# Mutations in a nanobody designed against a ketosteroid isomerase-related protein

The site considered here combines a free chain terminus, the side of a helix and a small nonpolar patch bordered by charged residues. A binder must cover the nonpolar atoms while finding partners for any polar groups it takes out of water. The target is a ketosteroid isomerase-related protein from Pseudomonadota, possibly one domain of a longer chain, and the binder is a nanobody (VHH). All structures and effects on binding described below are computed, and none is measured.

Target sequence: MSETHKTILQKANAAITQGDCEGFLAFCTDDTQWNFVGDRTLSGKQAVREWMATAYKEPPRFEVHRLIADGDFLSAVGEITLKDEAGKTARHAYCDVWRFRDGKLAELQAFVVEARLEGDAPARQG

Starting nanobody: DVQLVESGGGLVQPGGSLRLSCAASESISDDDLMAWYRQGPGEQRELVAVIYPGGSTDYADSVKGRFTISRDNAKNMVYLLMSNLRPEDTAVYYCNRIPDGPWGQGTQVTVSS

Structure prediction before any mutation:
């Protein structure tokens, strides 16, 4: 079922790129839980819907570089361009770890970091 | 949204075979992700077979090698051929176009001596 999970996420992402947030939510379980690591946790479709209404007022620009599927899990690794409160655009690297339940998106652990012009990784600590 | 009507269920002895049919109310295309789910007594509904855009298929481990999903887009039909049935396959079987919302009534499959 690993290819099924990749196809589902690809179809869900297509809805978001067209500004169709309800189209994405159709692929989610009712109790879907999204953890933006280091930021906030959204519990249930209604919380996600409210967050999307502000965060995705305009469809986000993103690229998926890798999809890595194993069992119930799917990691999507890529880049997303976001605007801050002042309207300044910044490129971010992201890794979304999804857990599926019965063919739907049940859990998200999202890692989003601002990318520097020459690369995505912050300087290593010694 | 497409309406899907399942049929072909029934009572069968262990080791037997059944062919389930799923009739769609409107056209099914090669871009649609079609699937069969099942729900046993007191259990959660589970995905058992999928046919992808382009025609490749995948199966739950519990049914792999025994079940075959297929579709006929010209007839707006999806099928599940079930072979070597076991008592554990007893369930209501549902057809779905992922991620469409409403479930049909399903078709009952009972595997018993």
């Amino acid at each position: 079922m690993s290819e099924t999970h990749k196809t589902i996420l690809q179809k869900a992402n297509a809805a978001i790129t067209q500004g169709d947030c309800e189209g994405f939510l159709a692929f989610c379980t009712d109790d879907t839980q999204w953890n933006f690591v280091g930021d906030r946790t959204l519990s249930g479709k209604q919380a996600v819907r409210e967050w999307m209404a502000t965060a995705y007022k305009e469809p986000p620009r993103f690229e998926v570089h890798r999809l890595i599927a194993d069992g119930d899990f799917l990691s999507a690794v890529g880049e997303i361009t976001l605007k801050d409160e002042a309207g300044k655009t910044a490129r971010h690297a992201y890794c979304d770890v999804w857990r599926f339940r019965d063919g739907k998106l049940a859990e998200l652990q999202a890692f989003v970091v601002e990318a520097r012009l020459e690369g995505d990784a912050p300087a290593r600590q010694g | 949204d497409v309406q899907l009507v399942e049929s072909g269920g029934g009572l069968v002895q262990p080791g037997g075979s059944l062919r389930l049919s799923c009739a769609a109310s409107e056209s099914i295309s090669d871009d649609d992700l079609m699937a069969w789910y099942r729900q046993g007594p007191g259990e959660q509904r589970e995905l058992v077979a999928v046919i992808y855009p382009g025609g490749s298929t995948d199966y739950a481990d519990s049914v792999k090698g025994r079940f075959t999903i297929s579709r006929d887009n010209a007839k707006n039909m999806v099928y599940l051929l079930m072979s070597n049935l076991r008592p554990e396959d007893t369930a209501v079987y549902y057809c779905n176009r992922i991620p469409d919302g409403p479930w049909g009534q399903g078709t009952q499959v009972t595997v018993s001596s």

Residues are numbered sequentially along each chain, without an antibody numbering scheme. In the starting model, the nanobody's framework residue L47 and CDR2 residues V50, Y52 and D58 meet the target's M1 and the beginning of its first helix. CDR1 residue D31 hydrogen bonds to target K11, while CDR3 residues I98 and P99 cover target I8, A26 and F27. Every mutation is in the nanobody, and each variant is compared with the parent, meaning the best design so far.

## 1. D58V+Y59P

D58V+Y59P is predicted to impair binding. In the parent, CDR2 residue D58 lies against target M1 and hydrogen bonds to its backbone, while Y59 only grazes M1. The variant has no reliable placement on the target. Valine cannot make that side-chain hydrogen bond and proline may distort the local backbone, but the two effects cannot be separated.

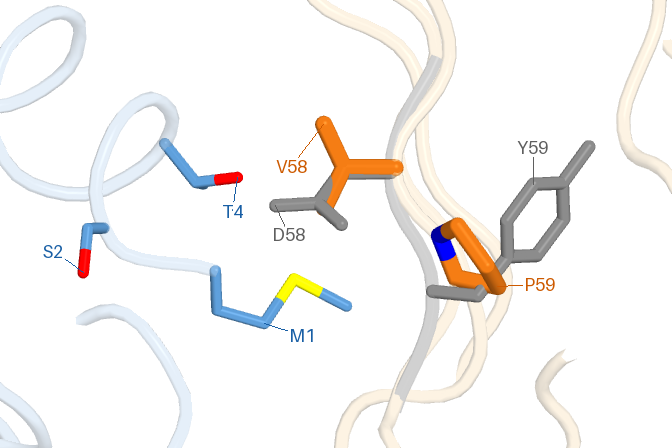
D58V+Y59P laid onto the parent's pose near target M1, S2 and T4, with old side chains gray, new ones orange and target residues blue. Here and below, any dashes link polar atoms that lie close in one sampled model; some don't hold up in repeat predictions, and the text doesn't count them.

## 2. P53Q+P99V

The pair P53Q+P99V is also predicted to impair binding. P53 in CDR2 has only marginal contact with target K11, whereas P99 in CDR3 rests on target A26 and F27. With both prolines replaced, the binding mode becomes uncertain. Either loop could have lost a useful conformational restraint.

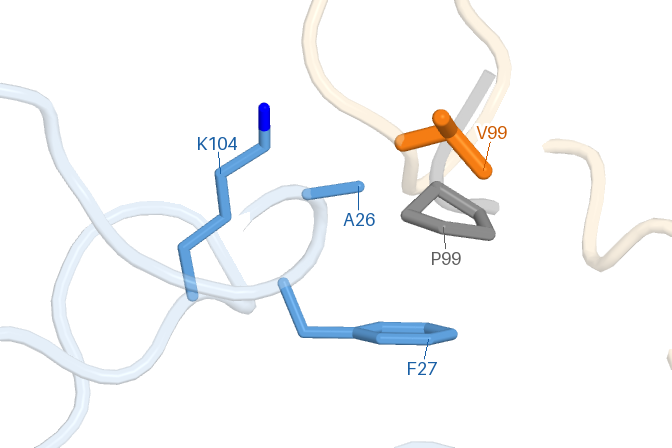
P99V beside target A26, F27 and K104.

## 3. P99L

On its own, P99L is predicted to impair binding. The parent's contact with target A26 and F27 gives way to a poorly defined complex. Because leucine is also nonpolar, hydrophobicity appears insufficient here, and proline's compact ring or constrained backbone probably matters.

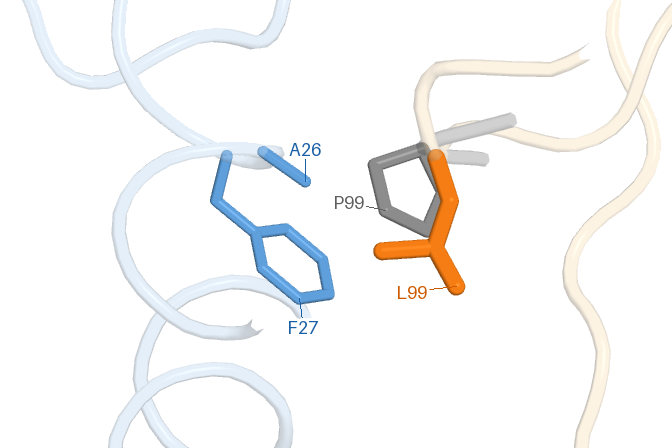
P99L beside target A26 and F27.

## 4. Y52D+I98N

Combining Y52D+I98N is predicted to impair binding. Y52 in CDR2 covers target E3, T4 and T7 and hydrogen bonds to both the backbone and side chain of T4, while I98 in CDR3 covers target I8 and F27. No dependable pose emerges for the variant. Aspartate may be repelled by E3, and asparagine is a poor match for nonpolar partners, but either mutation could be responsible.

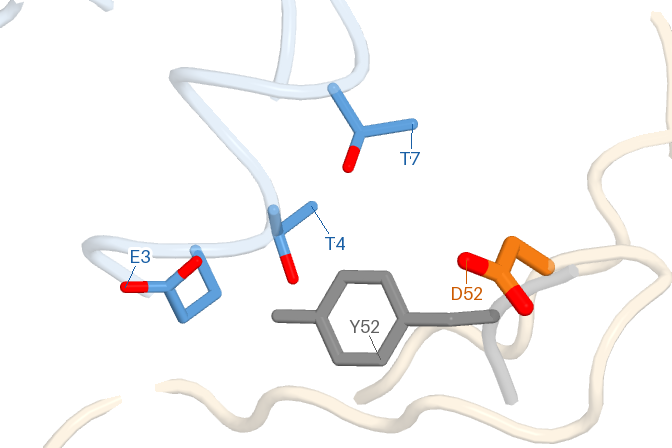
Y52D beside target E3, T4 and T7.

## 5. D58A

D58A is predicted to impair binding, and the variant cannot be placed with confidence. Alanine removes the carboxylate that hydrogen bonds to the backbone of target M1, along with some of the surface touching that residue. With Y59 unchanged this time, the result suggests that the side chain at position 58 helps anchor CDR2.

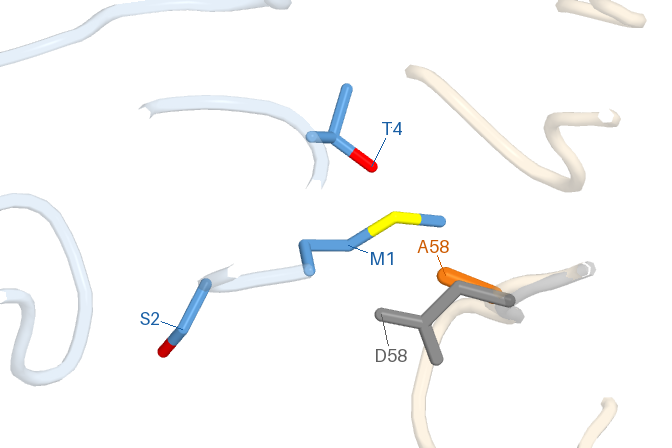
D58A laid onto the parent's pose near target M1, S2 and T4.

## 6. D31G

In CDR1, D31G is predicted to impair binding and leaves the nanobody's orientation unresolved. D31 hydrogen bonds to target K11 through its backbone, which glycine retains, so the contact alone does not explain the result. Greater loop flexibility or the loss of negative charge may contribute.

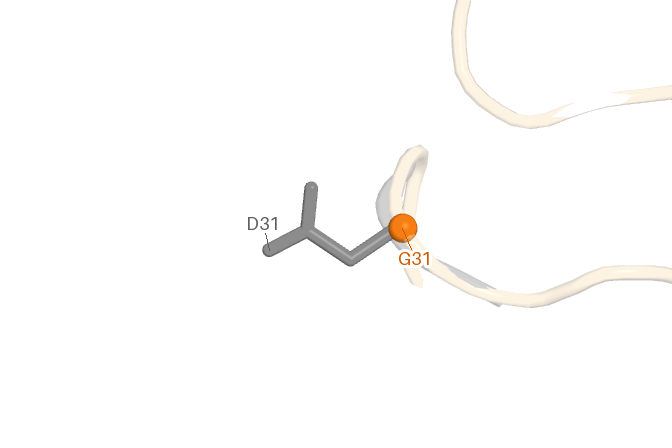
D31G, with no target residue close enough to be drawn.

## 7. P53L+P99Y

For P53L+P99Y, the prediction is impaired binding. Larger side chains replace the proline that skims target K11 and the proline seated on target A26 and F27, and no convincing arrangement of the complex results. Crowding or looser loops are plausible causes, although this pair cannot show which position is at fault.

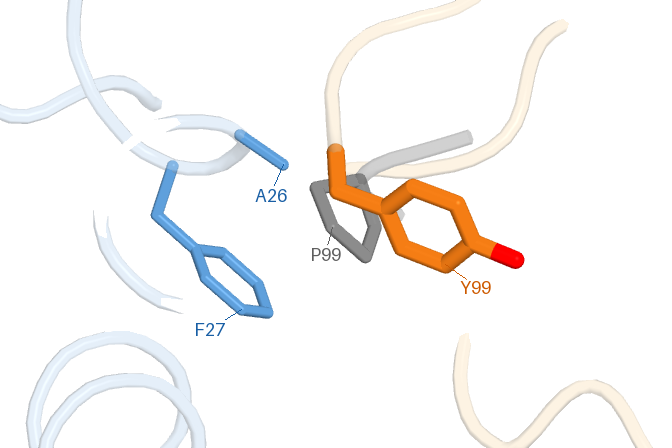
P99Y beside target A26 and F27.

## 8. D58R

Reversing the charge with D58R is predicted to impair binding. The parent's hydrogen bond and packing at target M1 are not replaced by any well-defined interface. Arginine's side chain donates hydrogen bonds where aspartate's accepts them, so it probably suits the exposed backbone NH groups at the start of the target's helix poorly.

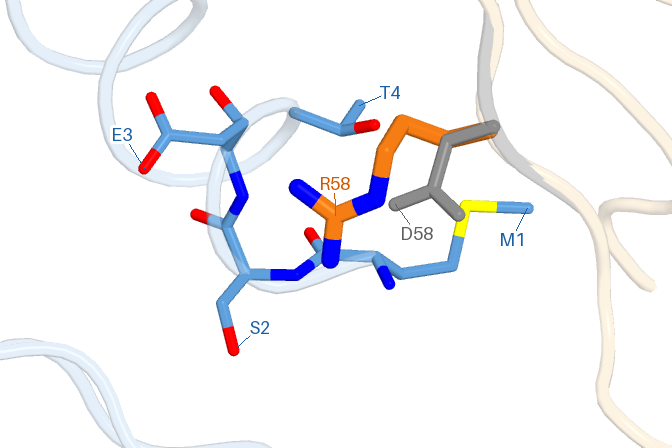
D58R laid onto the parent's pose near target M1, S2, E3 and T4.

## 9. L33Q

L33Q is predicted to impair binding. The CDR1 leucine makes only light contact with target T7, I8 and K11, yet with glutamine the pose becomes unreliable. An amide may be costly to shield from water next to I8, or leucine may support the neighboring loops.

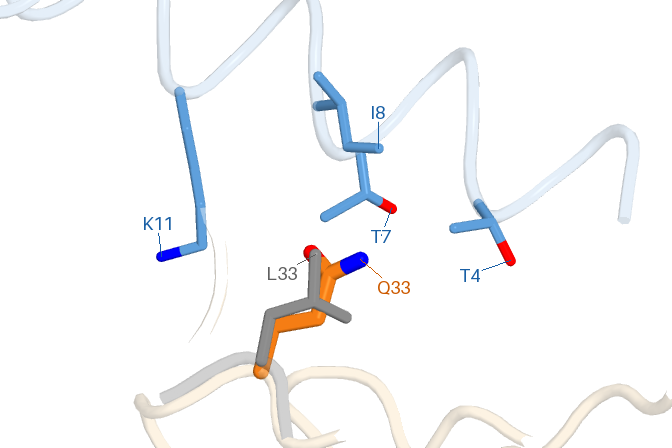
L33Q laid onto the parent's pose near target T4, T7, I8 and K11.

## 10. I98G

Removing a CDR3 side chain through I98G is predicted to impair binding. Isoleucine sits against target I8 and F27, and the glycine variant finds no clear binding mode. The likely costs are lost nonpolar contact and a more mobile loop.

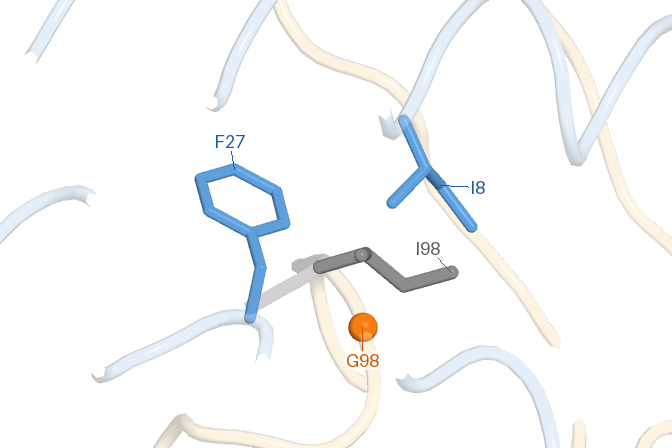
I98G laid onto the parent's pose near target I8 and F27.

## 11. P99Y

P99Y alone is predicted to impair binding, so the loss in variant 7 does not require P53L. An aromatic ring could in principle pair with target F27, but the parent's fit on A26 and F27 yields to an uncertain pose. Together with P99L, this suggests that the position rewards proline's shape over additional nonpolar area.

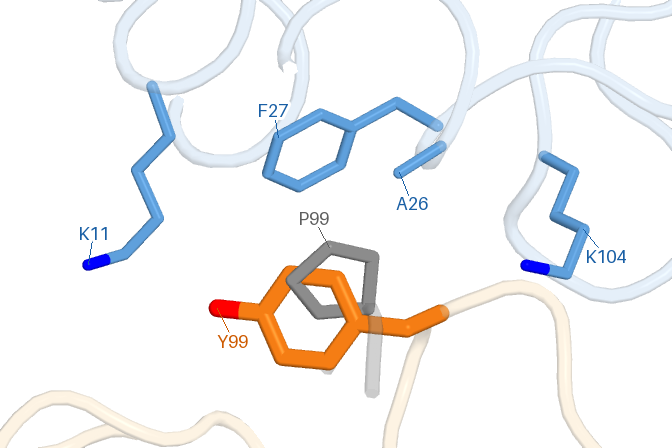
P99Y beside target K11, A26, F27 and K104.

## 12. D58E

D58E is predicted to improve binding and becomes the parent. Whereas aspartate hydrogen bonds only to the backbone of target M1, glutamate bonds to the backbone of S2, E3 and T4 and to the T4 hydroxyl, while lying against M1 and E3. The first turn of a helix has NH groups that lack partners within the helix. One extra methylene apparently lets the carboxylate reach and cap them, an interaction unavailable to valine, alanine or arginine.

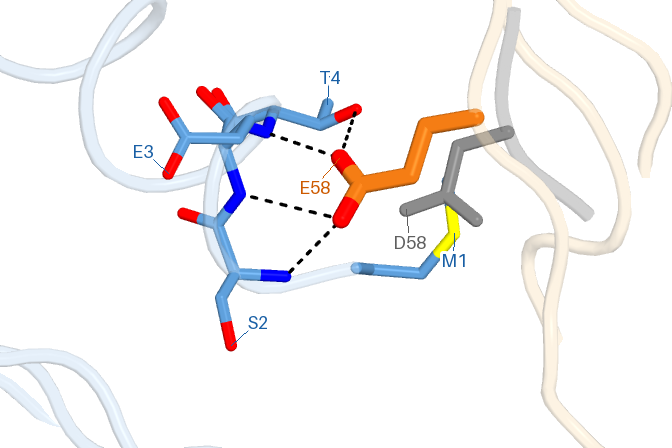
D58E beside target M1, S2, E3 and T4.

## 13. E58N

E58N is predicted to impair binding severely. The parent's hydrogen bonds to target S2, E3 and T4 give way to a complex with no trustworthy geometry. Asparagine is shorter than glutamate and neutral, so polarity alone seems inadequate. The series at position 58 points to a need for both reach and negative charge.

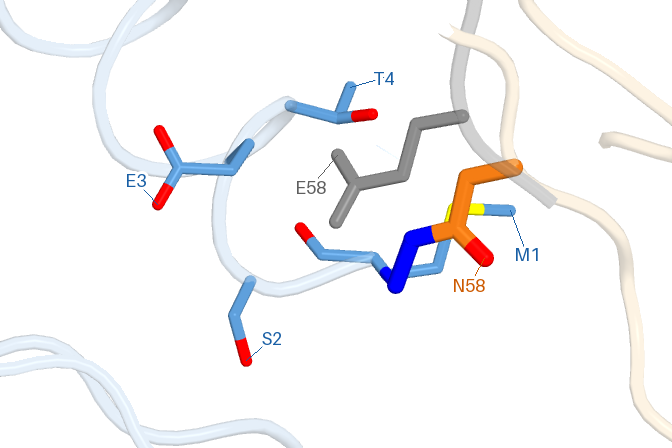
E58N beside target M1, S2, E3 and T4.

## 14. I98F+D100Q

The CDR3 pair I98F+D100Q is predicted to impair binding greatly. In the current parent, I98 contacts target I8 and D100 lies at the edge of contact with target K104. The variant has no settled position. Phenylalanine may be too bulky, and glutamine gives up a possible attraction to the lysine, but neither mutation is tested alone.

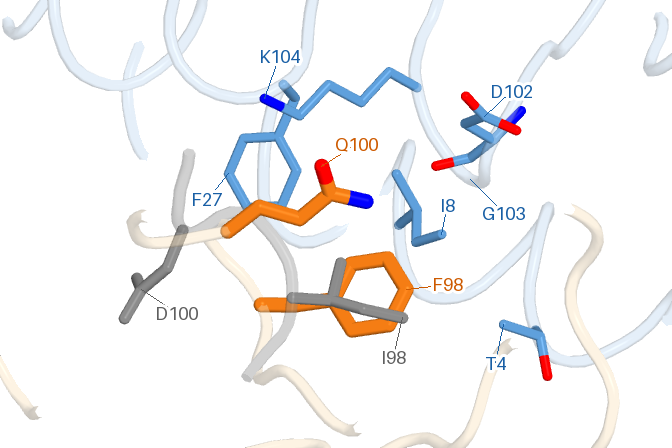
I98F+D100Q laid onto the parent's pose near target T4, I8, F27, D102, G103 and K104.

## 15. Y52K

Y52K is predicted to improve binding greatly and joins E58 in the new parent. Tyrosine rests on target T7 and hydrogen bonds to the backbone of E3 and T4 and to the T4 side chain, whereas lysine only brushes these residues. Elsewhere, nanobody L33 gains packing against target I8. The lost contacts at position 52 do not explain the gain. Removing the rigid ring may let the nanobody sit closer to the helix, and a positive charge near E3 may help, although no salt bridge is evident.

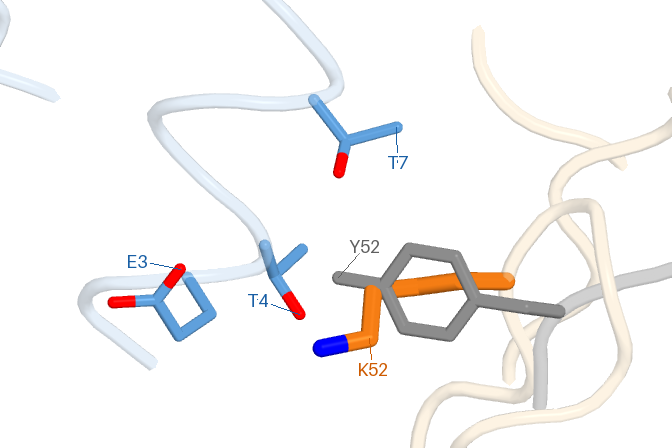
Y52K beside target E3, T4 and T7.

## 16. D30S

D30S is predicted to leave binding essentially unchanged and is not carried forward. Neither aspartate nor serine at this CDR1 position keeps a steady contact with the target, which probably explains the tolerance. Nanobody L33 gains contact with target K11 without an evident benefit.

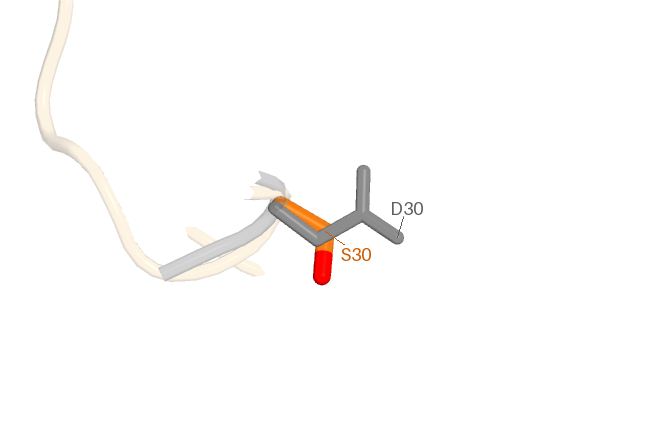
D30S, with no target residue close enough to be drawn.

## 17. V50E

With V50E, binding is predicted to be strongly impaired. The CDR2 valine nestles against target M1 and T4, and the glutamate variant lacks a credible pose. A carboxylate here would probably be partly buried against methionine and close to the nanobody's own E58. The side chain favored at position 58 thus appears unsuited to this nearby nonpolar contact.

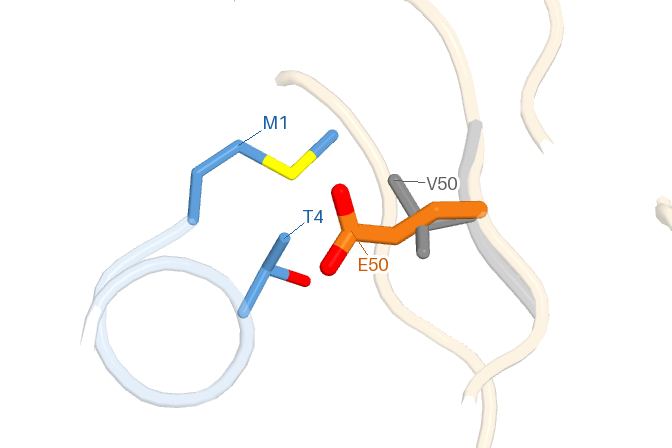
V50E laid onto the parent's pose near target M1 and T4.

## 18. K52L+G101E

K52L+G101E is predicted to improve binding and is retained. Leucine packs against target E3 and T4, which lysine only skims. In CDR3, G101 has no steady target contact, while E101 comes just within reach of target K45 and K104. Nanobody L33 also gains contact with target K11, although variant 16 suggests that this alone means little. Closer packing at position 52 and attraction to the lysines are both plausible contributions, and their shares are unknown.

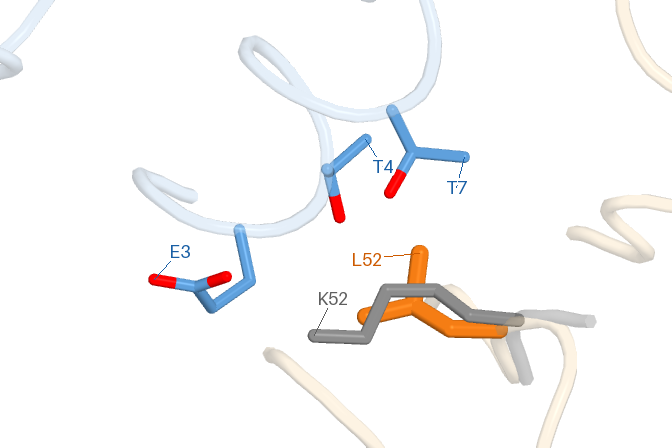
K52L beside target E3, T4 and T7.

## The resulting design and what the target favors

The best design is variant 18, which carries Y52L+D58E+G101E relative to the start. It is predicted to bind far better than the starting nanobody, and its modelled interface is well defined.

Final nanobody: DVQLVESGGGLVQPGGSLRLSCAASESISDDDLMAWYRQGPGEQRELVAVILPGGSTEYADSVKGRFTISRDNAKNMVYLLMSNLRPEDTAVYYCNRIPDEPWGQGTQVTVSS

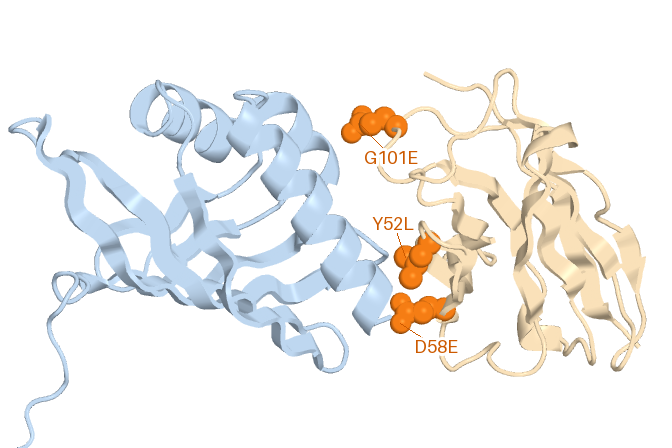
The whole final complex, with the target pale blue, the nanobody pale orange and the side chains that differ from the start shown as orange spheres.

The predictions favor a carboxylate that can cap the target's first helix. Glutamate at nanobody position 58 reaches the backbone of target S2, E3 and T4, while aspartate does less well and the neutral or positive replacements tried are disfavored. Around this anchor, nanobody L47 and V50 cover target M1, and the framework residues Y37 and L47 hydrogen bond to target D102. Position 50 appears to need a nonpolar side chain and rejects glutamate. At position 52, the better designs carry lysine or leucine in place of tyrosine, despite giving up its hydrogen bonds.

Farther along the helix, the models favor aliphatic contacts, with nanobody L33 on target T7, I8 and K11, P53 on T7, and I98 on I8 and F27. P99 is preferred over leucine or tyrosine against target A26 and F27, and D31 keeps its backbone hydrogen bond to target K11. Glutamine at position 33 and glycine at 31 or 98 are predicted liabilities. At the periphery, position 30 tolerates serine, and glutamate at 101 is compatible with the nearby target lysines, though its own benefit is not established.